Mutating a minibinder against an ArsC family reductase

The minibinder covered a largely polar surface of its target, an ArsC family reductase. Loops and adjoining helices there presented lysines and arginines, interspersed with threonines, amide side chains and a few aspartates. Every structure and outcome described here was computed, and none was measured.

Target sequence: MIKLYGIKNCDTVKKSMNWLSDNNIKYQFHDYKKDGIDEEKLAEFIEKFGFEKLLNRKGTTWRQMTRDEQNKIIDNKSALELMRKKPSIIKRPIADLGSNQLIGFDIDEYQKSFCPNRN

Starting binder sequence: SDKEEKEFWERKSDELMDEMVGQLKEYQRRAKTGEGKDPKYYARKAKELLALLERAENEIDSVFSSKDYRDKGERVYKKLLKKFKEFLAQ

Computed backbone of the complex, before any changes:
Amino acid sequence: MIKLYGIKNCDTVKKSMNWLSDNNIKYQFHDYKKDGIDEEKLAEFIEKFGFEKLLNRKGTTWRQMTRDEQNKIIDNKSALELMRKKPSIIKRPIADLGSNQLIGFDIDEYQKSFCPNRN
Amino acid sequence: SDKEEKEFWERKSDELMDEMVGQLKEYQRRAKTGEGKDPKYYARKAKELLALLERAENEIDSVFSSKDYRDKGERVYKKLLKKFKEFLAQ
Repeated sequence: MIKLYGIKNCDTVKKSMNWLSDNNIKYQFHDYKKDGIDEEKLAEFIEKFGFEKLLNRKGTTWRQMTRDEQNKIIDNKSALELMRKKPSIIKRPIADLGSNQLIGFDIDEYQKSFCPNRN
Repeated sequence: SDKEEKEFWERKSDELMDEMVGQLKEYQRRAKTGEGKDPKYYARKAKELLALLERAENEIDSVFSSKDYRDKGERVYKKLLKKFKEFLAQ
């Protein structure tokens, strides 16, 4: 079962959902702002992408942090703690296909991962 | 060039976000200190501005991460600036 993680009212997440539905791909959506995210799953994403790719430094949550607070986020462990407390700081969406994961919405990446021989 | 225009409006949008967060922090400070109006007024303004910031963040990401980017950067910037000015006038 494919799982899509994100925040329901985000336009990029809606683009991902629409693309999956238009291509008849079944998926389960997980709103991590509403329901949080499982620590083991989050650790899996951090190990896959590294915290630097997963951390939304352009977002409101990061901008609200003091410089001292920002400077403490230096590795996967410190980022994991932050993301558990403030899930909105996680980049979105994340598509989890089991054997592979995608971050953001890129049509070419989605086509390669979900439709590998589609021409 | 389209790339230069995109980068310009993305920078303008980043600057606007920083300005809005600065105002958020000022409302939060006044809510704690009571400087000026009733602390409950500033707490409410901070909460409302935070909601506006979260929507702005999502709109900015949607526009500037799109492969179909065309003039949308100027429009999203001007839309968000107008919303911020209207919020401040309340």

On the binder's first helix, Glu10 formed a salt bridge with target Lys58, while Asp14 and Asp18 paired with target Arg63. On the second helix, Glu57 reached target Asn56, Gly59, Thr60 and Arg92, and the following turns lay against the target stretch from Cys10 to Lys15. All mutations were in the binder, and each mutant was built on and compared with the current lead, the best design up to that point.

Changing aspartate 14 to phenylalanine and glutamate 57 to arginine was worth a look, because it greatly impaired predicted binding. Binder Asp14 had paired with target Arg63, and binder Glu57 with target Arg92. The mutant could not be placed reliably, so its contacts were unknown. Removing both acids and adding a positive charge probably suited this basic surface poorly.

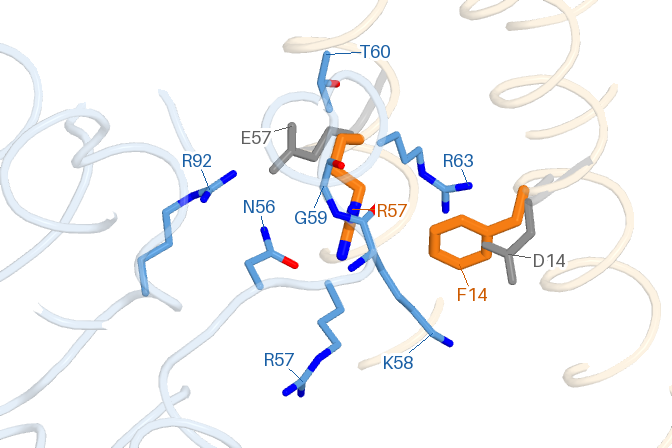
Aspartate 14 to phenylalanine and glutamate 57 to arginine, overlaid on the earlier pose near target Thr60, Arg63 and Arg92, with old side chains gray, new ones orange and target residues blue. Here and below, any dashes link polar atoms that lie close in one sampled model; only those that persist from model to model count as bonds in the text.

The computed binding call for glutamate 54 to glutamine was essentially no change, and the starting design remained the lead. Binder Glu54 had formed a salt bridge with target Lys33, whereas the neutral glutamine only grazed target Lys33 and Thr60. That charge pair apparently contributed little.

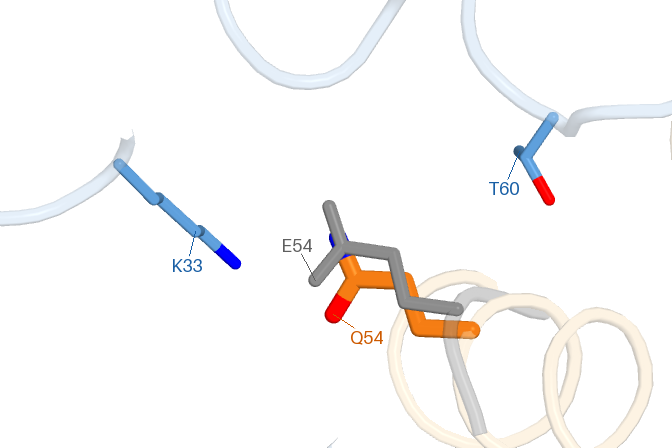
Glutamate 54 to glutamine, beside target Lys33 and Thr60.

After mutation of aspartate 14 to asparagine and asparagine 58 to histidine, the binder was predicted to bind more loosely. Binder Asn14 still hydrogen bonded to target Arg63 but could not form a salt bridge. Binder His58 stayed against target Cys10 without the old hydrogen bond to target Arg92. The backbone hydrogen bond from binder Ser62 to target Lys15 also disappeared, as did the pairing of binder Lys67 with target Asp108, so the cost could not be traced to one change.

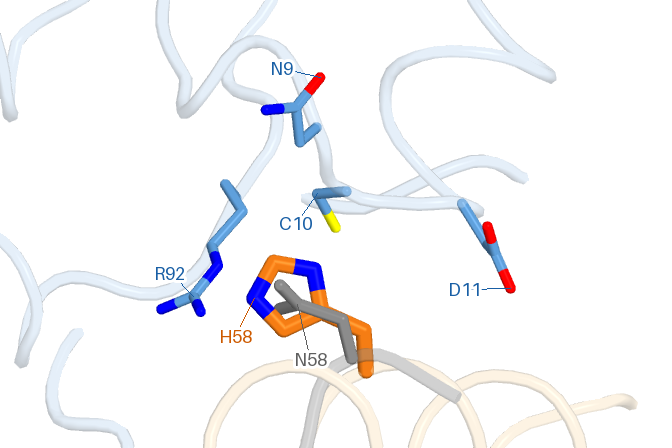
Asparagine 58 to histidine, among target Asn9, Cys10, Asp11 and Arg92.

The aspartate 61 to valine mutant was compared with the current lead, and its predicted binding was judged worse. Binder Asp61 had hydrogen bonded to target Thr12, which the nonpolar valine hardly reached. Binder Ser62 again lost its backbone bond to target Lys15. The target threonine seemed to prefer a polar partner.

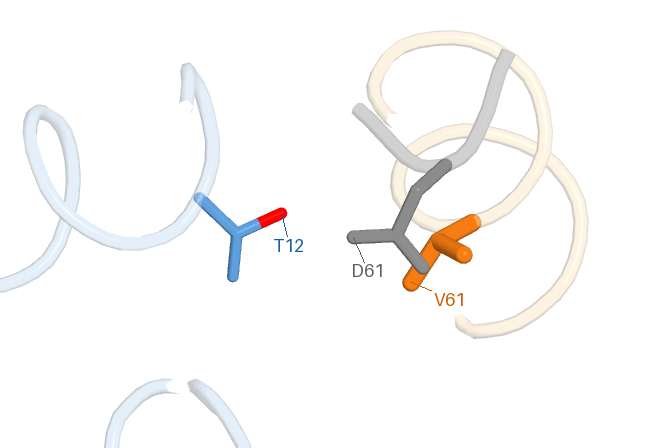
Aspartate 61 to valine, next to target Thr12.

Set against the current lead, the valine 21 to isoleucine mutant was found superior in modelled binding, and it became the new lead. Valine had rested on target Arg63 and Gln64, while isoleucine rested on Arg63 alone, and binder Glu54 lost its salt bridge with target Lys33. The extra carbon may have fitted the arginine's aliphatic stem better, but the contacts did not explain the gain.

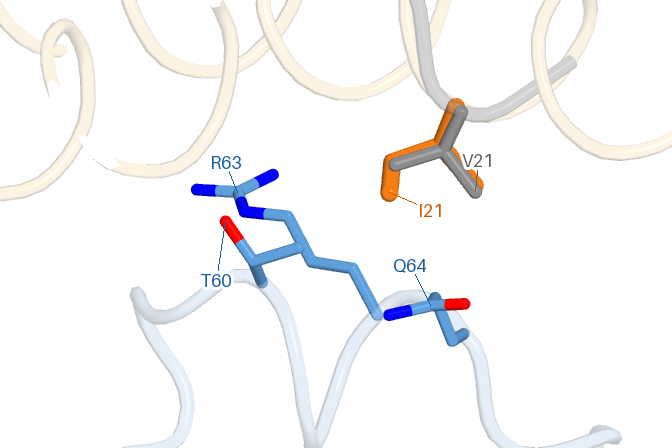
Valine 21 to isoleucine, with target Thr60, Arg63 and Gln64.

The pairing of aspartate 14 to glutamine with serine 62 to tyrosine deserved a look, because it sharply weakened predicted binding. In this lead, binder Asp14 formed salt bridges with both Lys58 and Arg63 of the target, and glutamine kept only the backbone hydrogen bond to Arg63. Binder Tyr62 lay against target Asp11 and Lys15 but lacked the serine's hydrogen bonds to that lysine. Both sites thus gave up polar bonds to basic residues.

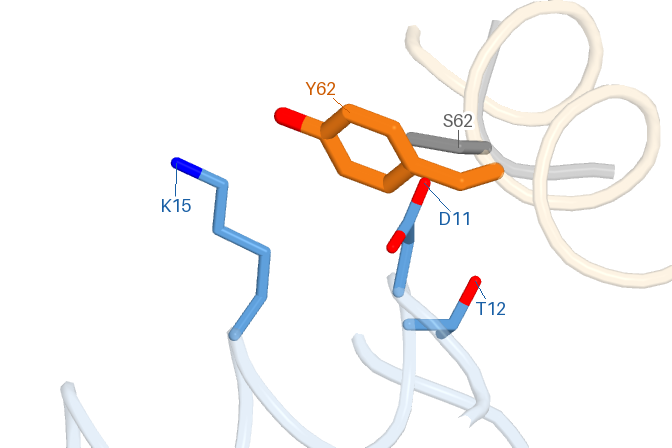
Serine 62 to tyrosine, near target Asp11, Thr12 and Lys15.

For glutamate 10 to threonine, aspartate 14 to tryptophan and lysine 25 to leucine together, the predicted binding call was a large loss. The two acids had engaged target Lys58 and Arg63, and binder Lys25 had leaned on target Gln64. No dependable complex emerged. Lost charge pairing was a plausible cause, though the mutations were not separated.

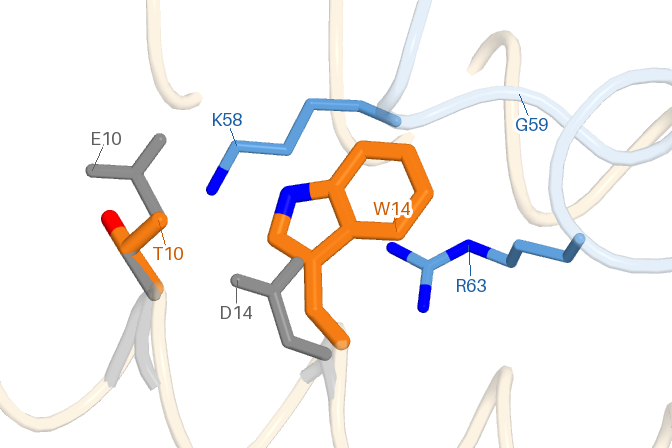
Aspartate 14 to tryptophan and glutamate 10 to threonine, superimposed on the earlier pose by target Lys58, Gly59 and Arg63.

After glutamate 57 to glutamine, the binder was expected to bind far more loosely. Binder Glu57 had hydrogen bonded to target Asn56 and to both the side chain and backbone of target Thr60, while pairing with target Arg92. Glutamine stayed against target Gly59 but traded that network for a hydrogen bond to the backbone of target Lys58. Bonds from binder Leu53 to target Thr60 and from binder Asp61 to target Thr12 went too. Since glutamine is nearly the same size, the result pointed to a need for the carboxylate, which is charged and accepts hydrogen bonds on both oxygens.

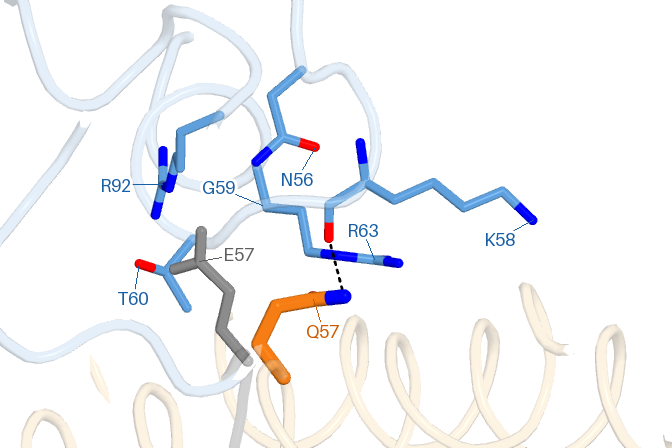
Glutamate 57 to glutamine, among target Asn56, Lys58, Gly59, Thr60 and Arg92.

A mutant with glutamate 10 to tryptophan, methionine 17 to tyrosine and serine 62 to arginine was weighed against the current lead, and its computed binding was judged far worse. The original residues had met target Lys58, Arg63 and Lys15, respectively. The new binding mode was too uncertain to read, but added bulk and an arginine facing a target lysine could both have hurt.

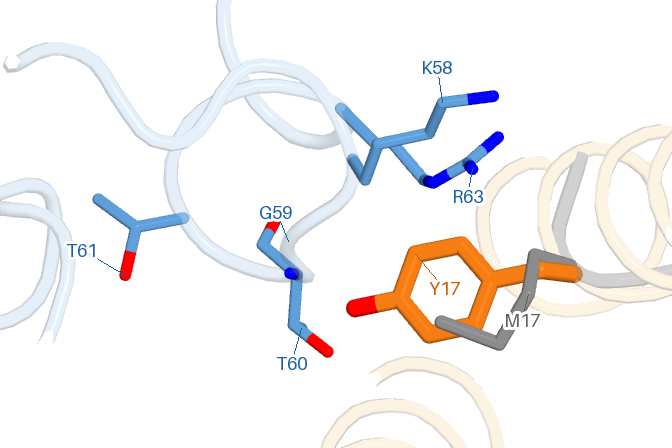
Methionine 17 to tyrosine, laid over the earlier pose near target Gly59, Thr60 and Arg63.

The mutant combining glutamate 10 to glutamine, aspartate 14 to glutamate and aspartate 18 to tyrosine was set against the current lead and found far inferior in predicted binding. It altered all the acids that had paired with target Lys58 and Arg63, and it gave no trustworthy placement. Keeping a negative charge at binder position 14 was evidently not enough in this combination.

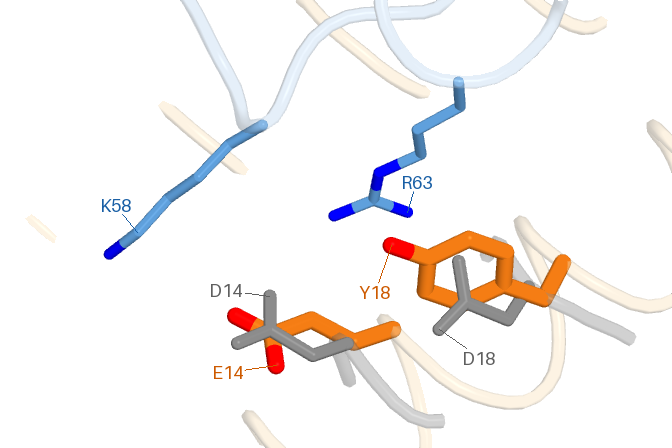
Aspartate 14 to glutamate and aspartate 18 to tyrosine, with target Lys58 and Arg63.

Serine 62 to tyrosine on its own was worth examining, because it impaired modelled binding. The ring lay against target Lys15, but that packing apparently did not repay the serine's lost hydrogen bonds. The drop was smaller than when aspartate 14 to glutamine accompanied it on the same lead, suggesting that the glutamine had carried its own cost.

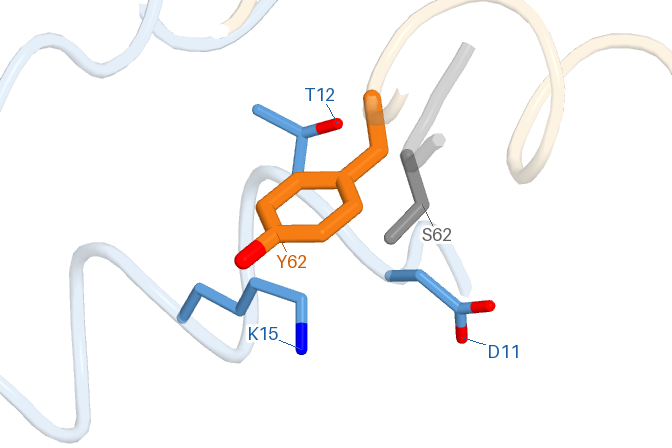
Serine 62 to tyrosine, alongside target Asp11, Thr12 and Lys15.

The computed binding call for glutamate 10 to tryptophan with aspartate 14 to tryptophan was a heavy loss. Large neutral rings replaced acids that had formed salt bridges with target Lys58 and Arg63, and the binder found no well-defined position. Lost charge and crowding could not be told apart.

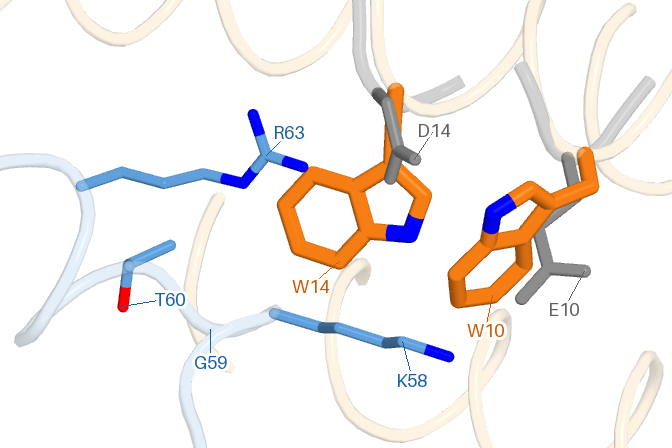
Glutamate 10 and aspartate 14, each to tryptophan, near target Lys58, Gly59, Thr60 and Arg63.

After leucine 53 to isoleucine and serine 66 to threonine, the binder was predicted to bind more tightly, and both mutations were carried forward. Binder Ile53 still sat against target Thr60, though without the leucine's backbone hydrogen bond. In the binder's loop, Ser66 had only brushed target Lys15, whereas Thr66 hydrogen bonded to it and packed against target Phe105. Binder Asp68 also gained a salt bridge with target Lys15, and binder Glu57 settled against target Thr60. Threonine's hydroxyl and methyl plausibly suited this mixed patch, but neither mutation was tested alone.

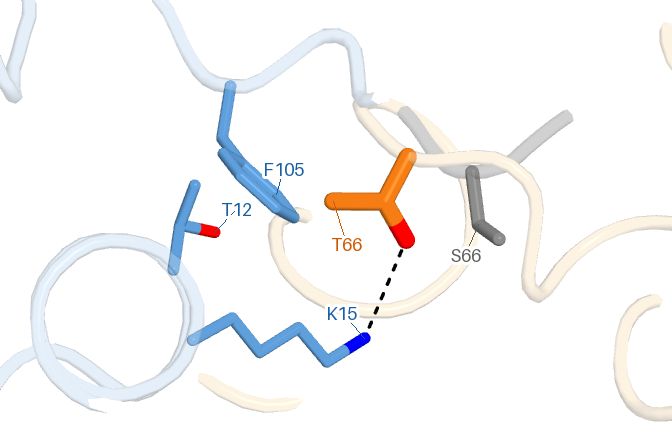
Serine 66 to threonine, beside target Thr12, Lys15 and Phe105.

The mutant with methionine 17 to phenylalanine and glutamate 54 to histidine was assessed against this new lead, and its predicted binding was judged much worse. Binder Phe17 extended the methionine's contact with target Arg63 to target Gly59 and Thr60. Binder His54 pressed on Thr60 as well, which the glutamate had scarcely met. Binder Glu57, however, lost its hydrogen bond to target Asn56, so the added packing may have disturbed a more valuable polar network.

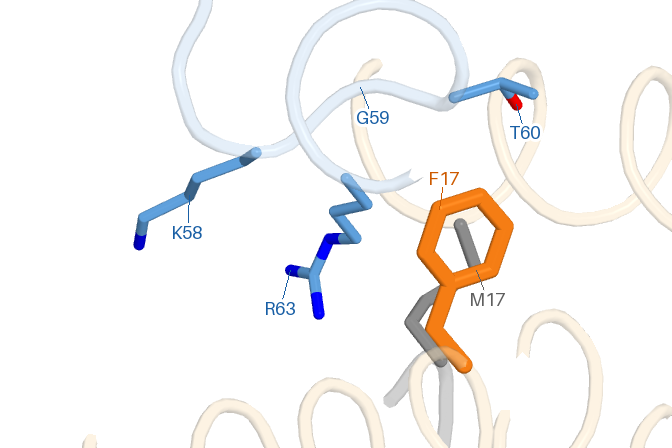
Methionine 17 to phenylalanine, with target Lys58, Gly59, Thr60 and Arg63.

Set beside the current lead, the mutant with asparagine 58 to tyrosine and lysine 67 to leucine was about equal in computed binding and was not kept. Binder Asn58 had touched target Cys10 and hydrogen bonded to target Asp11, while tyrosine spread across target Asn9, Cys10 and Arg92. Binder Arg55 picked up target Asp11 and the backbone of target Asn9, and binder Glu54 regained target Lys33. In exchange, binder Leu67 gave up the lysine's salt bridge with target Asp106, and binder Glu57 stopped packing against target Thr60. Gains and losses may have cancelled.

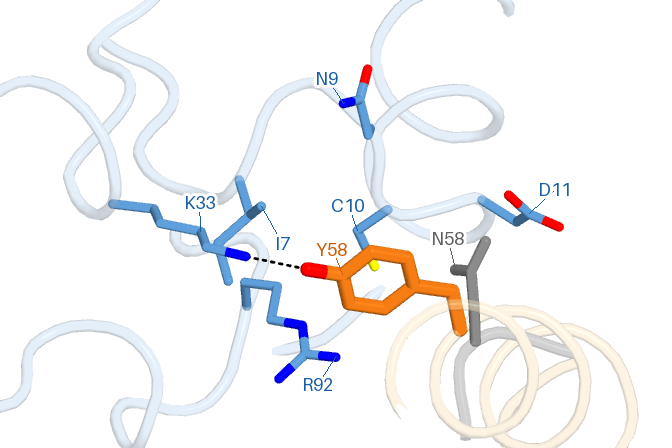
Asparagine 58 to tyrosine, among target Asn9, Cys10, Asp11 and Arg92.

Combining methionine 17 to glutamine, glutamine 28 to arginine and asparagine 58 to tyrosine merited a look, because it improved predicted binding, and this mutant became the lead. Binder Gln17 kept the methionine's packing against target Arg63 and added a hydrogen bond. Binder Arg28 hydrogen bonded to target Gln64, which the shorter glutamine had only skimmed. Binder Tyr58, Arg55 and Glu54 repeated their contacts from the previous mutant, now with Lys67 retained. Binder Asp14 lost its salt bridge with target Lys58, and binder Glu57 its packing against target Thr60. The added polar bonds probably outweighed these losses, although no single mutation could take the credit.

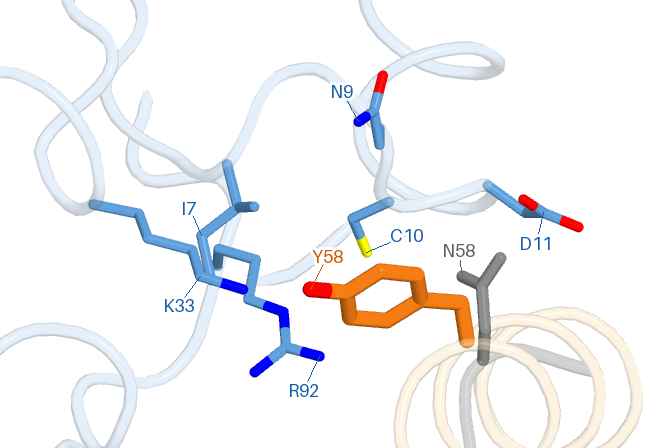
Asparagine 58 to tyrosine, shown with target Ile7, Asn9, Cys10, Asp11, Lys33 and Arg92.

For leucine 24 to isoleucine, glutamate 57 to isoleucine and serine 65 to aspartate, the modelled binding call was a large loss. Binder Leu24 had rested on target Gln64, and binder Ser65 had only slight contact with target Thr12 and Phe105. The new contacts could not be established, but removal of the binder's Glu57 carboxylate was the likeliest cause, given the earlier glutamine result.

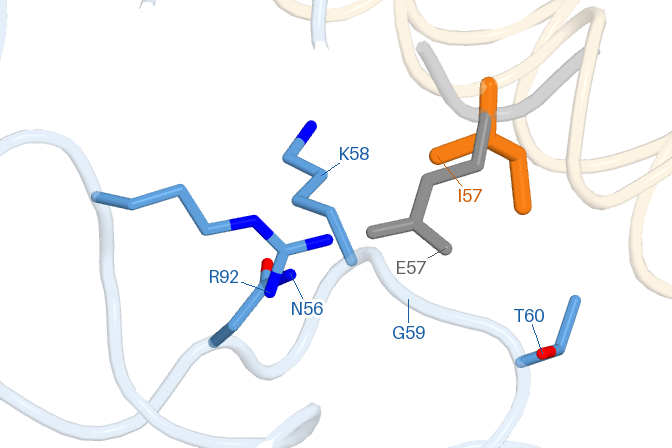
Glutamate 57 to isoleucine, near target Asn56, Gly59, Thr60 and Arg92.

After isoleucine 53 to phenylalanine, the binder was expected to bind much more loosely. Isoleucine, like leucine before it, had fitted against target Thr60, whereas this mutant yielded no credible arrangement with the target. The rigid ring was probably too large for the space.

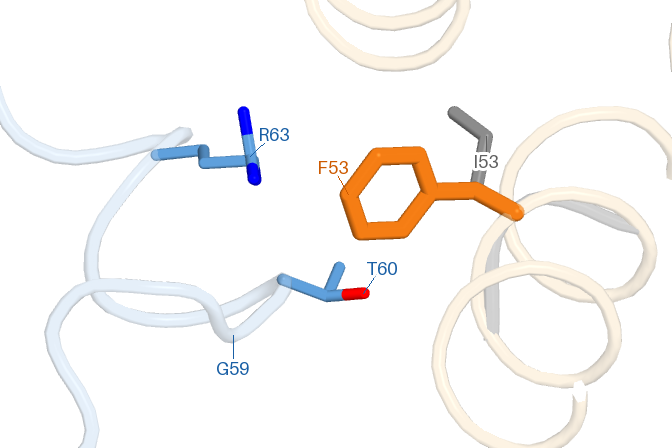
Isoleucine 53 to phenylalanine, overlaid on the earlier pose by target Gly59, Thr60 and Arg63.

The best design overall carried methionine 17 to glutamine, valine 21 to isoleucine, glutamine 28 to arginine, leucine 53 to isoleucine, asparagine 58 to tyrosine and serine 66 to threonine. It was predicted to bind far better than the starting design, and its interface was modelled with confidence.

Final binder sequence: SDKEEKEFWERKSDELQDEMIGQLKEYRRRAKTGEGKDPKYYARKAKELLALIERAEYEIDSVFSTKDYRDKGERVYKKLLKKFKEFLAQ

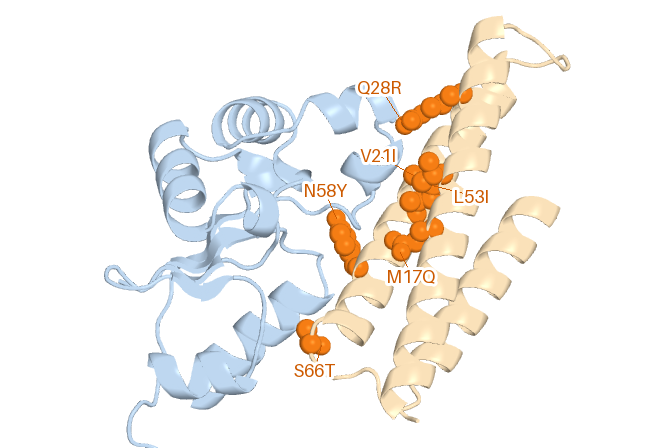
The whole final complex, with the target pale blue, the binder pale orange and side chains that differ from the start as orange spheres.

The predictions favored a binder that met this target's basic residues with well-placed acids. The clearest requirement was binder Glu57, facing target Asn56, Thr60 and Arg92, where even glutamine fell far short. Binder Glu10, Asp14 and Asp18 appeared to support the interface at target Lys58 and Arg63, although they were only changed in combinations. Small hydrogen-bonding side chains were preferred at binder Asp61 and Ser62, opposite target Thr12 and Lys15, while the charge on binder Glu54 seemed dispensable.

Around that core, the predictions favored isoleucine at binder position 21 and, as groups, Ile53 with Thr66, and Gln17 with Arg28 and Tyr58. They argued against removing the key acids, placing valine at position 61, or putting aromatic rings at positions 53 and 62. Mutants with rings at binder positions 10, 14, 17 or 18 also fared badly. The only added ring that was kept was Tyr58, lying across target Asn9, Cys10 and Arg92.